User: The target is a helix-turn-helix (HTH) domain-containing protein from Halococcus thailandensis, possibly just one domain of it. Where does my antibody Fv sit?

Target sequence: MIPVTEERDDEGQYSSSWSEADFLEALREFDGVAGTRDVAERVGCSRKTAYRWLTDLAEKNEIDQRTAGRELIWLLAEDG

Starting Fv: VH: EVKLQQSGAELVKPGASVKLSCTASGFSFNNYNLHWVKQRPGQGLEWIGRISMNRGVTKYDPKFQGKATITVDMYSNIAYLRLTSLTSEDTAVYYCGRLVGIFGGSLWGAGTTVTVSS VL: DIELTQSPSSVPVTLGESVSISCRSSTSFVSEDIFSLIYWFLQRPGQSPQLLIYYDENRYSGVSDRFSGSGSGTDFTLRISRVEAGDFGVYYCLQNLLSLYTFGSGTKLEIK

Predicted complex (target, then binder):
Amino acid sequence: MIPVTEERDDEGQYSSSWSEADFLEALREFDGVAGTRDVAERVGCSRKTAYRWLTDLAEKNEIDQRTAGRELIWLLAEDG
Amino acid sequence: EVKLQQSGAELVKPGASVKLSCTASGFSFNNYNLHWVKQRPGQGLEWIGRISMNRGVTKYDPKFQGKATITVDMYSNIAYLRLTSLTSEDTAVYYCGRLVGIFGGSLWGAGTTVTVSS
Amino acid sequence: DIELTQSPSSVPVTLGESVSISCRSSTSFVSEDIFSLIYWFLQRPGQSPQLLIYYDENRYSGVSDRFSGSGSGTDFTLRISRVEAGDFGVYYCLQNLLSLYTFGSGTKLEIK
């Protein structure tokens, strides 16, 4: 479901309605483990948008990205 | 000023090891991954790997596993690339850089030339 | 191993012309929950790579709107409108797929 138009500035950069906190909170609501679709639905964004944010969080080591066969799982990282 | 400063050129013999450095100033490494990239003379760019600065977690292209080791000294804000068992194939310019995330900035060092010569 | 093939490998261009550069990934490991994310870089002679586009179509801060990225799946395109002297050099795509990064083979943009 696409309720709103995509938000971008004049140079095509994100002027987003979302923040990193939105995606972290979504993961917490799934007890720290979720797939891209579930996070996207909880946040209210497209799966591609969720994938971009979750990938960014994984690059910062805030979450882990794991695969099992063809399934992708995002996991909150434990405090280290 | 925000920058990545890379160490000077290296002339090394086959079979030796070398350790290249990349120093961040004007920003905290804690908020960024640091990437290392190789470019052989007249050739394209090759991604070696990256390190998460806050946890020290690394990921490598399989071609560089066993060849390259990326480490960081959080106290001095310096990242390192160690290359071992050097051959002529390791003669290249090595860049360190940070890639943009959704709100992070792109930044690249000037590169370090490594020449492996008998 | 993932390979990114860019085409053309070299293209001579007259100032003011427009050009498109293609980046094609050898992998089709994409599902409803997994996406390739593409960056585009320009490397001028003797310089470090500079970022133009991130996450497929997003222009980096300060990059001219003459540059635009598009594509999805395994096929991605960088379009350069009204080529200027500063645009000559080698263009690279970079794919992030499941936290593994792969550079494309490169496209040299040269003056005709």

Model: It covers the target's helical stretch from R47 to K60, plus nearby strands and loops. H: and L: mark the binder's heavy and light chains, each numbered sequentially; unprefixed residues are the target's. All structures and binding changes here are computed, not observed.

User: Should L:D33L, in CDR-L1, bind worse than the starting design?

Model: No, it should bind about the same. The aspartate packs on T36 and hydrogen-bonds to it through its backbone. Leucine rests against R37 and R47 instead, while L:E32 stops packing on R47. The changes seem to cancel, so the start remains the running best.

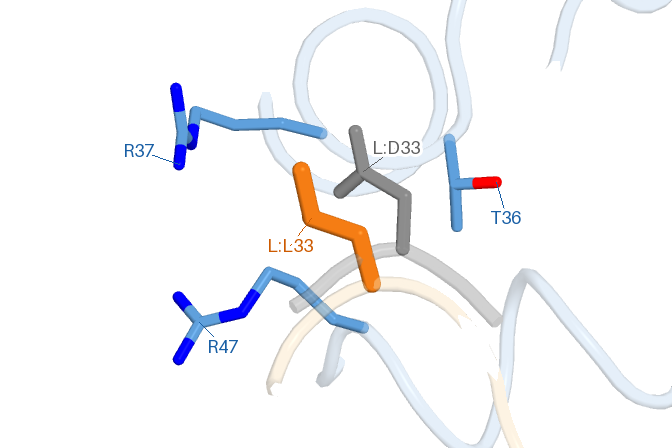
L:D33L with T36, R37 and R47; close-ups show the old side chain gray, the new one orange and target residues blue. Dashes in these pictures mark polar contacts in a single prediction; a bond that most other predictions lack is treated as absent in the text.

User: Should I prioritize H:S52Q with L:D56Y?

Model: There is no particular reason to; predicted binding is about unchanged, and neither is kept. The pose differs, though. In CDR-H2, a serine that grazes N61 becomes a glutamine hydrogen-bonding to E25. In CDR-L2, salt bridges to K48 and R52 give way to tyrosine packing on A68 and bonding to the backbone of G69. This says little about what the original pose tolerates.

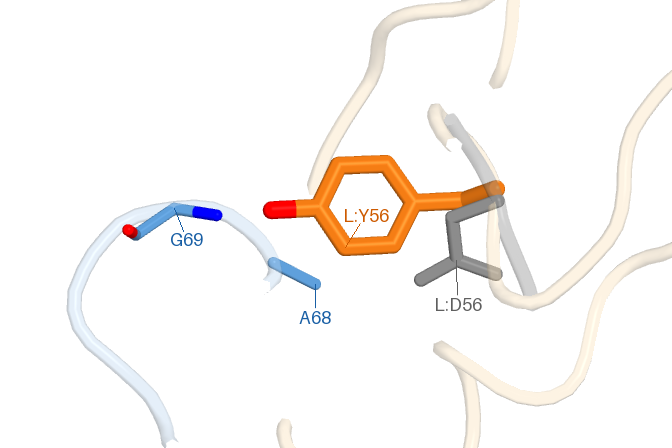
L:D56Y with A68 and G69, the old binder laid onto the new pose.

User: Is L:D56G likely to be harmful?

Model: Yes, likely very harmful, and the model finds no reliable pose. Glycine cannot form the salt bridges to K48 and R52. They probably anchor this pose, and unlike the previous variant, this one finds no alternative.

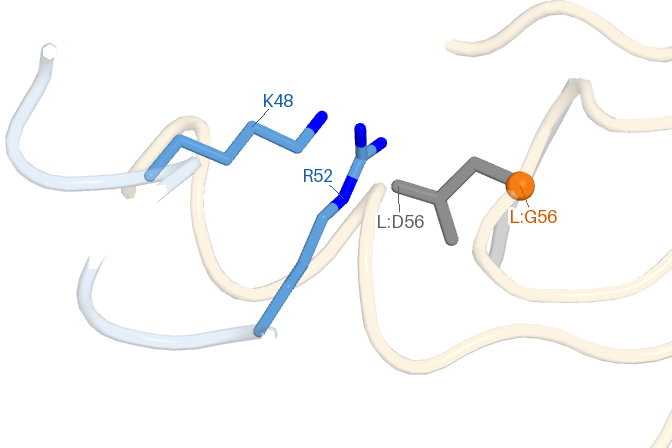
L:D56G with K48 and R52, the variant laid onto the earlier pose.

User: Does H:N33D with L:D33P favour or disfavour binding?

Model: It strongly disfavours predicted binding, leaving the pose uncertain. H:N33, in CDR-H1, packs on E59 and hydrogen-bonds to its side chain and backbone; aspartate would put like charges together. Proline could distort CDR-L1 near T36. Either or both may be responsible.

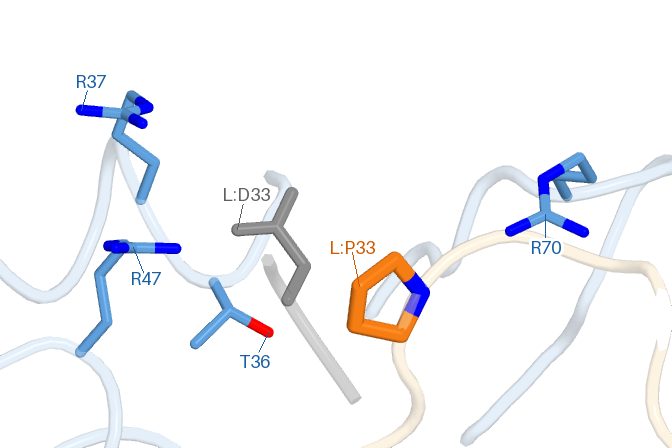
L:D33P with T36, R37, R47 and R70, the variant laid onto the earlier pose.

User: Rate L:I34Y with L:N96F for affinity.

Model: Strongly negative, most likely, with no dependable pose. L:I34 packs on L72, while L:N96, in CDR-L3, only brushes T55 and E59. Aromatic rings might crowd either spot, but this step cannot separate them.

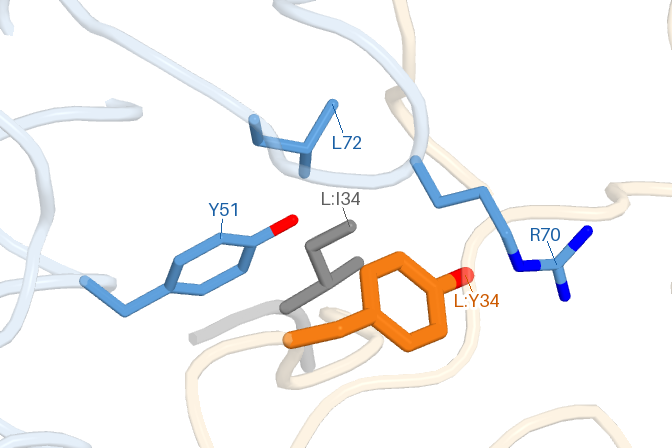
L:I34Y with Y51, R70 and L72.

User: Does L:F35P leave binding intact?

Model: No, it is predicted to impair binding severely, and no convincing pose emerges. This CDR-L1 phenylalanine lies against R47, K48 and Y51, with a backbone hydrogen bond to Y51. Proline removes the broad ring and the backbone NH, so both packing and loop shape plausibly suffer.

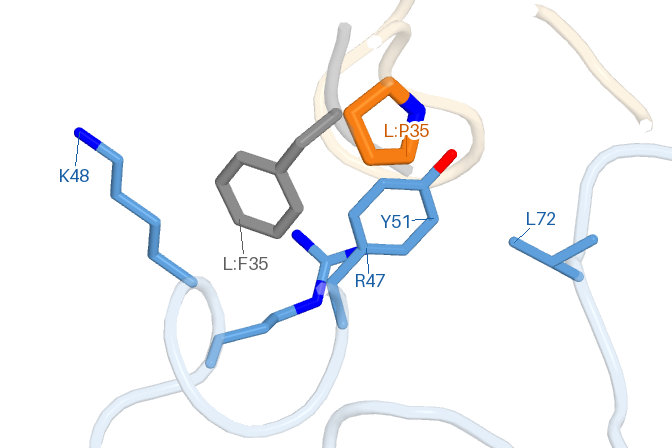
L:F35P with R47, K48, Y51 and L72.

User: Should H:F103T, in CDR-H3, bind worse than the running best?

Model: No, it should bind better, and it becomes the running best. Phenylalanine packs on W53, whereas threonine hydrogen-bonds to K60, and neighbouring H:I102 gains packing on R52. A small polar side chain may suit these charged surroundings better than a large ring.

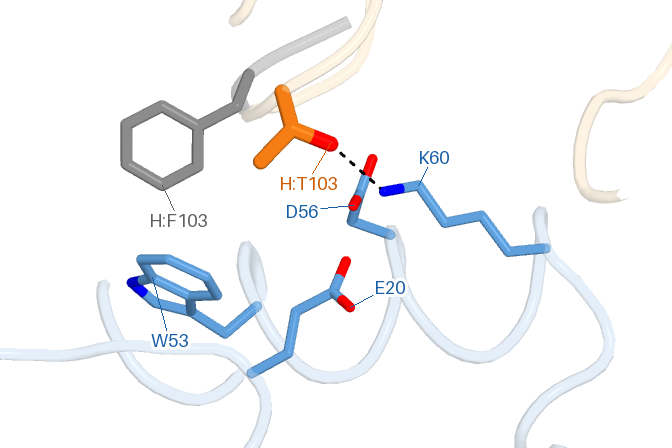
H:F103T with E20, W53, D56 and K60.

User: Should I prioritize L:L37R?

Model: No, deprioritize it; predicted binding falls sharply, with no trustworthy pose. This CDR-L1 leucine sits against Y51 and T55. Arginine probably fits that contact poorly and brings positive charge near R52.

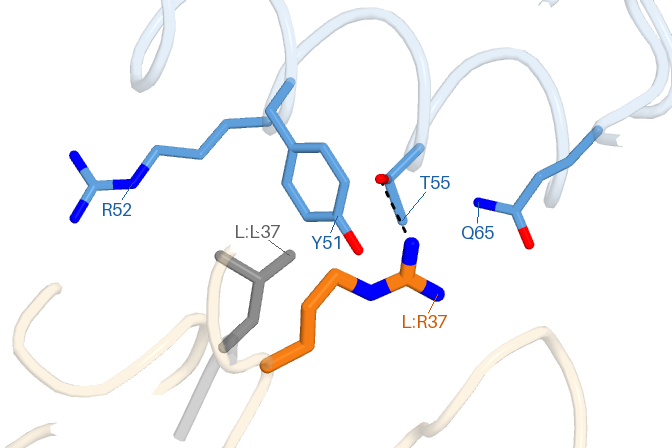
L:L37R with Y51, R52, T55 and Q65.

User: Is H:I102V with L:R59F likely to be harmful?

Model: Yes, likely harmful, so it is dropped. Isoleucine packs on R52, W53 and D56, with a backbone hydrogen bond to D56; the shorter valine keeps only the D56 packing. In CDR-L2, L:R59 has no lasting contact, and phenylalanine merely skims Y14. The pose shifts, and R52 loses its salt bridges to L:D56 and L:E57 and its hydrogen bond to L:Y55. Those losses may explain the decline, though neither substitution can be singled out.

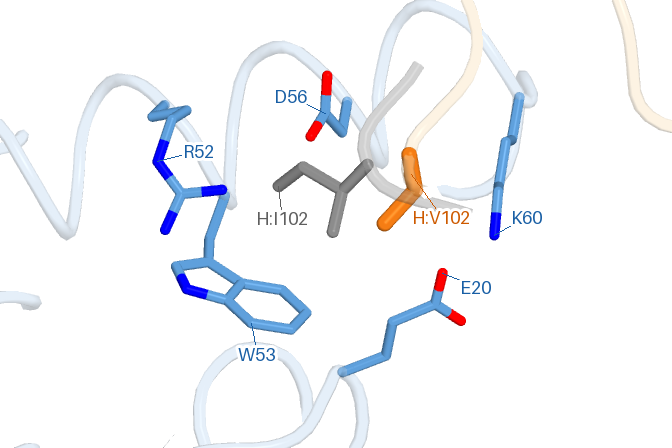
H:I102V with E20, R52, W53, D56 and K60.

User: Comment on whether L:Y55K favours binding.

Model: It heavily disfavours binding in the model, which cannot settle on a pose. This CDR-L2 tyrosine packs on R52 and hydrogen-bonds to it through its backbone. Lysine takes away the ring and may also repel the arginine.

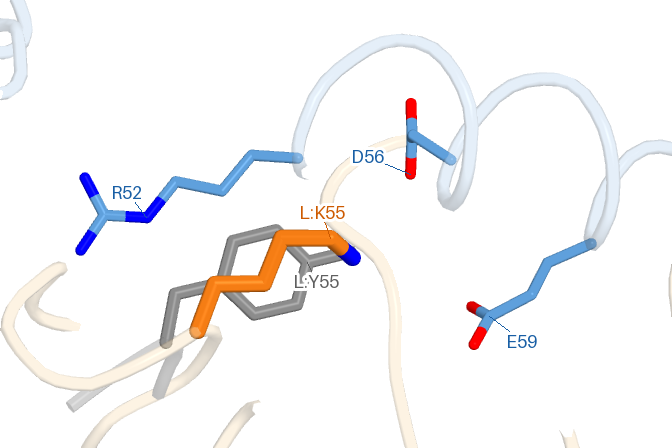
L:Y55K with R52, D56 and E59.

User: How do you rate L:I34L with L:R59Y?

Model: Very negative for predicted affinity. Leucine still packs on L72, and tyrosine, like the arginine it replaces, makes no stable contact. L:L98 loses its packing on L72, but the contacts do not explain so large a drop.

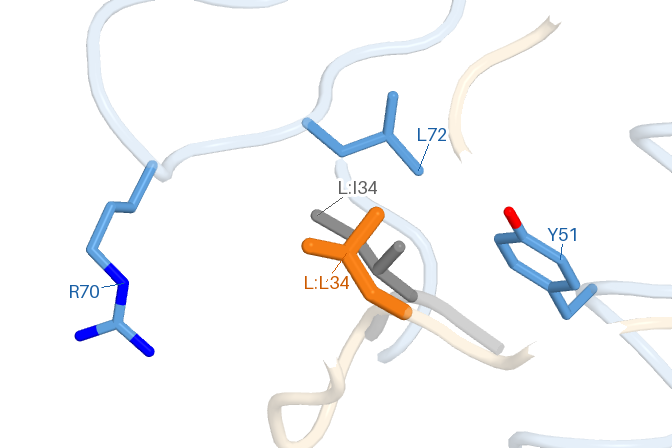
L:I34L with Y51, R70 and L72.

User: Does L:Y55V leave binding intact?

Model: No, it is expected to weaken binding greatly. Valine still packs on R52, but the backbone hydrogen bond disappears. Since a neutral replacement fares badly too, the tyrosine itself seems to matter, perhaps because its ring holds R52 in position.

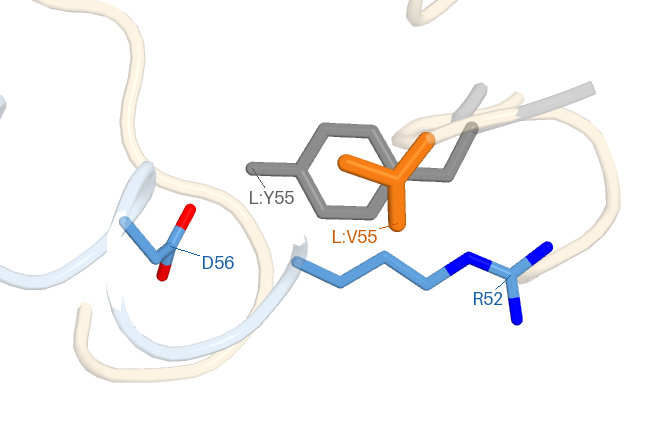
L:Y55V with R52 and D56.

User: Should L:E32P with L:L98I bind worse than the running best?

Model: No, the pair should bind better, and both carry forward. In CDR-L1, glutamate's packing and backbone hydrogen bond with R47 dwindle to a light touch from proline. In CDR-L3, leucine packs on T67 and L72, while isoleucine only grazes those two, Y51 and Q65. H:R55 also comes near the like-charged R66. These contacts do not account for the gain, and neither substitution can take the credit alone.

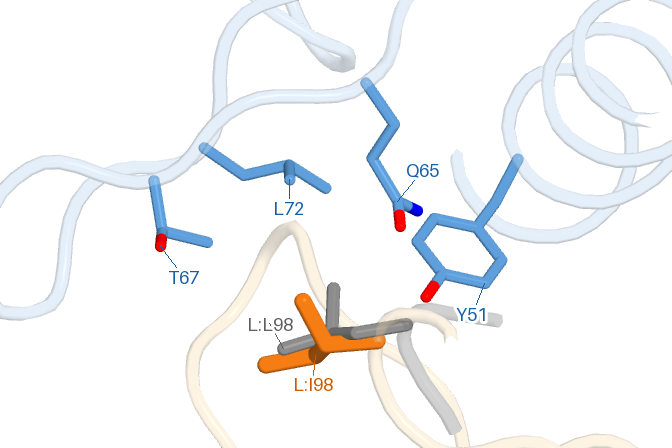
L:L98I with Y51, Q65, T67 and L72.

User: Should I prioritize H:V100L?

Model: Yes; predicted binding rises, making this the running best. Both side chains pack on E59 and K60, but the longer leucine may fill this CDR-H3 contact better. H:T103 gains packing on D56, L:I98 settles on T67, and H:R55 is no longer close to R66. That apparently outweighs losing H:I102's packing on D56 and H:T103's hydrogen bond to K60.

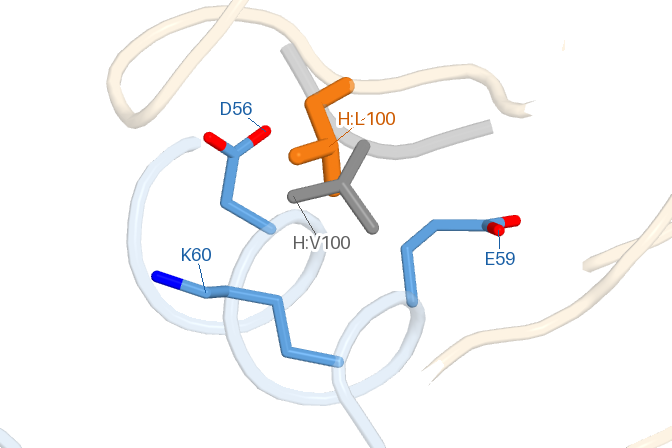
H:V100L with D56, E59 and K60.

User: Is H:T103E likely to be harmful?

Model: Yes, likely harmful, so threonine stays. It now packs on E20, W53 and D56, and hydrogen-bonds to D56 through both side chain and backbone. Glutamate holds no steady contact, possibly because E20 and D56 repel it. H:Y32 also loses packing on K60, H:N33 loses packing on E59, and H:H35 loses its hydrogen bond to E59.

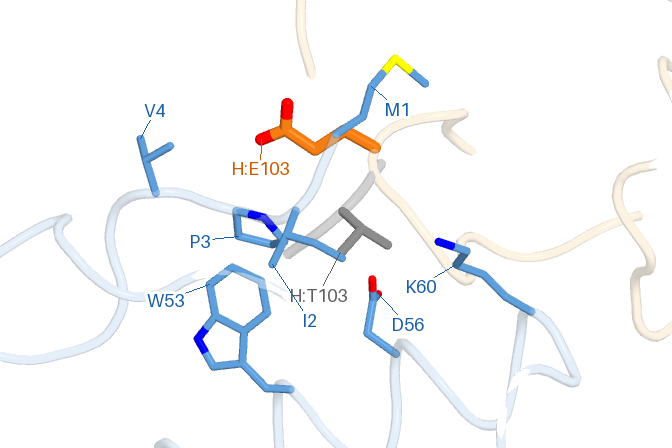
H:T103E with M1, I2, P3, V4, W53, D56 and K60.

User: Which design is best overall?

Model: The one carrying H:V100L, H:F103T, L:E32P and L:L98I. It is predicted to bind far better than the start, with a confidently modelled interface.

Final Fv: VH: EVKLQQSGAELVKPGASVKLSCTASGFSFNNYNLHWVKQRPGQGLEWIGRISMNRGVTKYDPKFQGKATITVDMYSNIAYLRLTSLTSEDTAVYYCGRLLGITGGSLWGAGTTVTVSS VL: DIELTQSPSSVPVTLGESVSISCRSSTSFVSPDIFSLIYWFLQRPGQSPQLLIYYDENRYSGVSDRFSGSGSGTDFTLRISRVEAGDFGVYYCLQNLISLYTFGSGTKLEIK

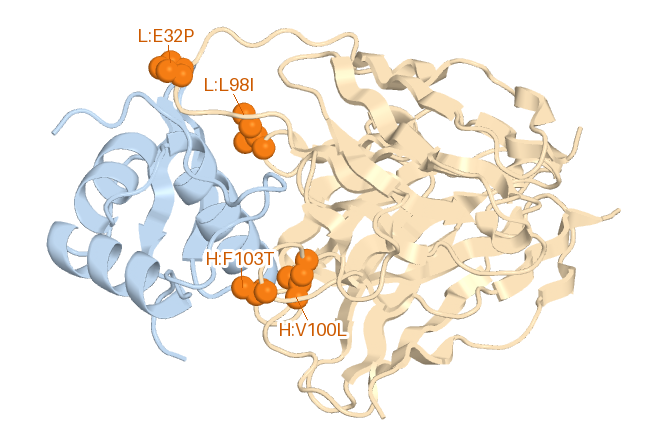
The final complex, with the target pale blue, the binder pale orange and side chains that differ from the start as orange spheres.

User: What does this target want from a binder?

Model: The predictions favour aromatic packing and acidic partners along the basic end of its helix. That means L:F35 against R47, K48 and Y51, L:Y55 against R52, L:D56 bridging K48 and R52, and L:E57 bridging R8 and R52. Hydrophobic L:L37 covers Y51 and T55.

Around D56, E59 and K60, they favour uncharged side chains: leucine at H:100, small polar threonine at H:103, and hydrogen bonds to E59 from H:N33, H:H35 and L:Y101. H:I102 and L:I34 are worth keeping, though each was changed only in pairs, and L:E32P and L:L98I are supported only together.

They argue against positive charge at L:37 or L:55, negative charge at H:103, and removing the ring at L:35 or L:55 or the side chain at L:56. Even conservative swaps deserve checking, since the visible contacts do not always explain the predicted result.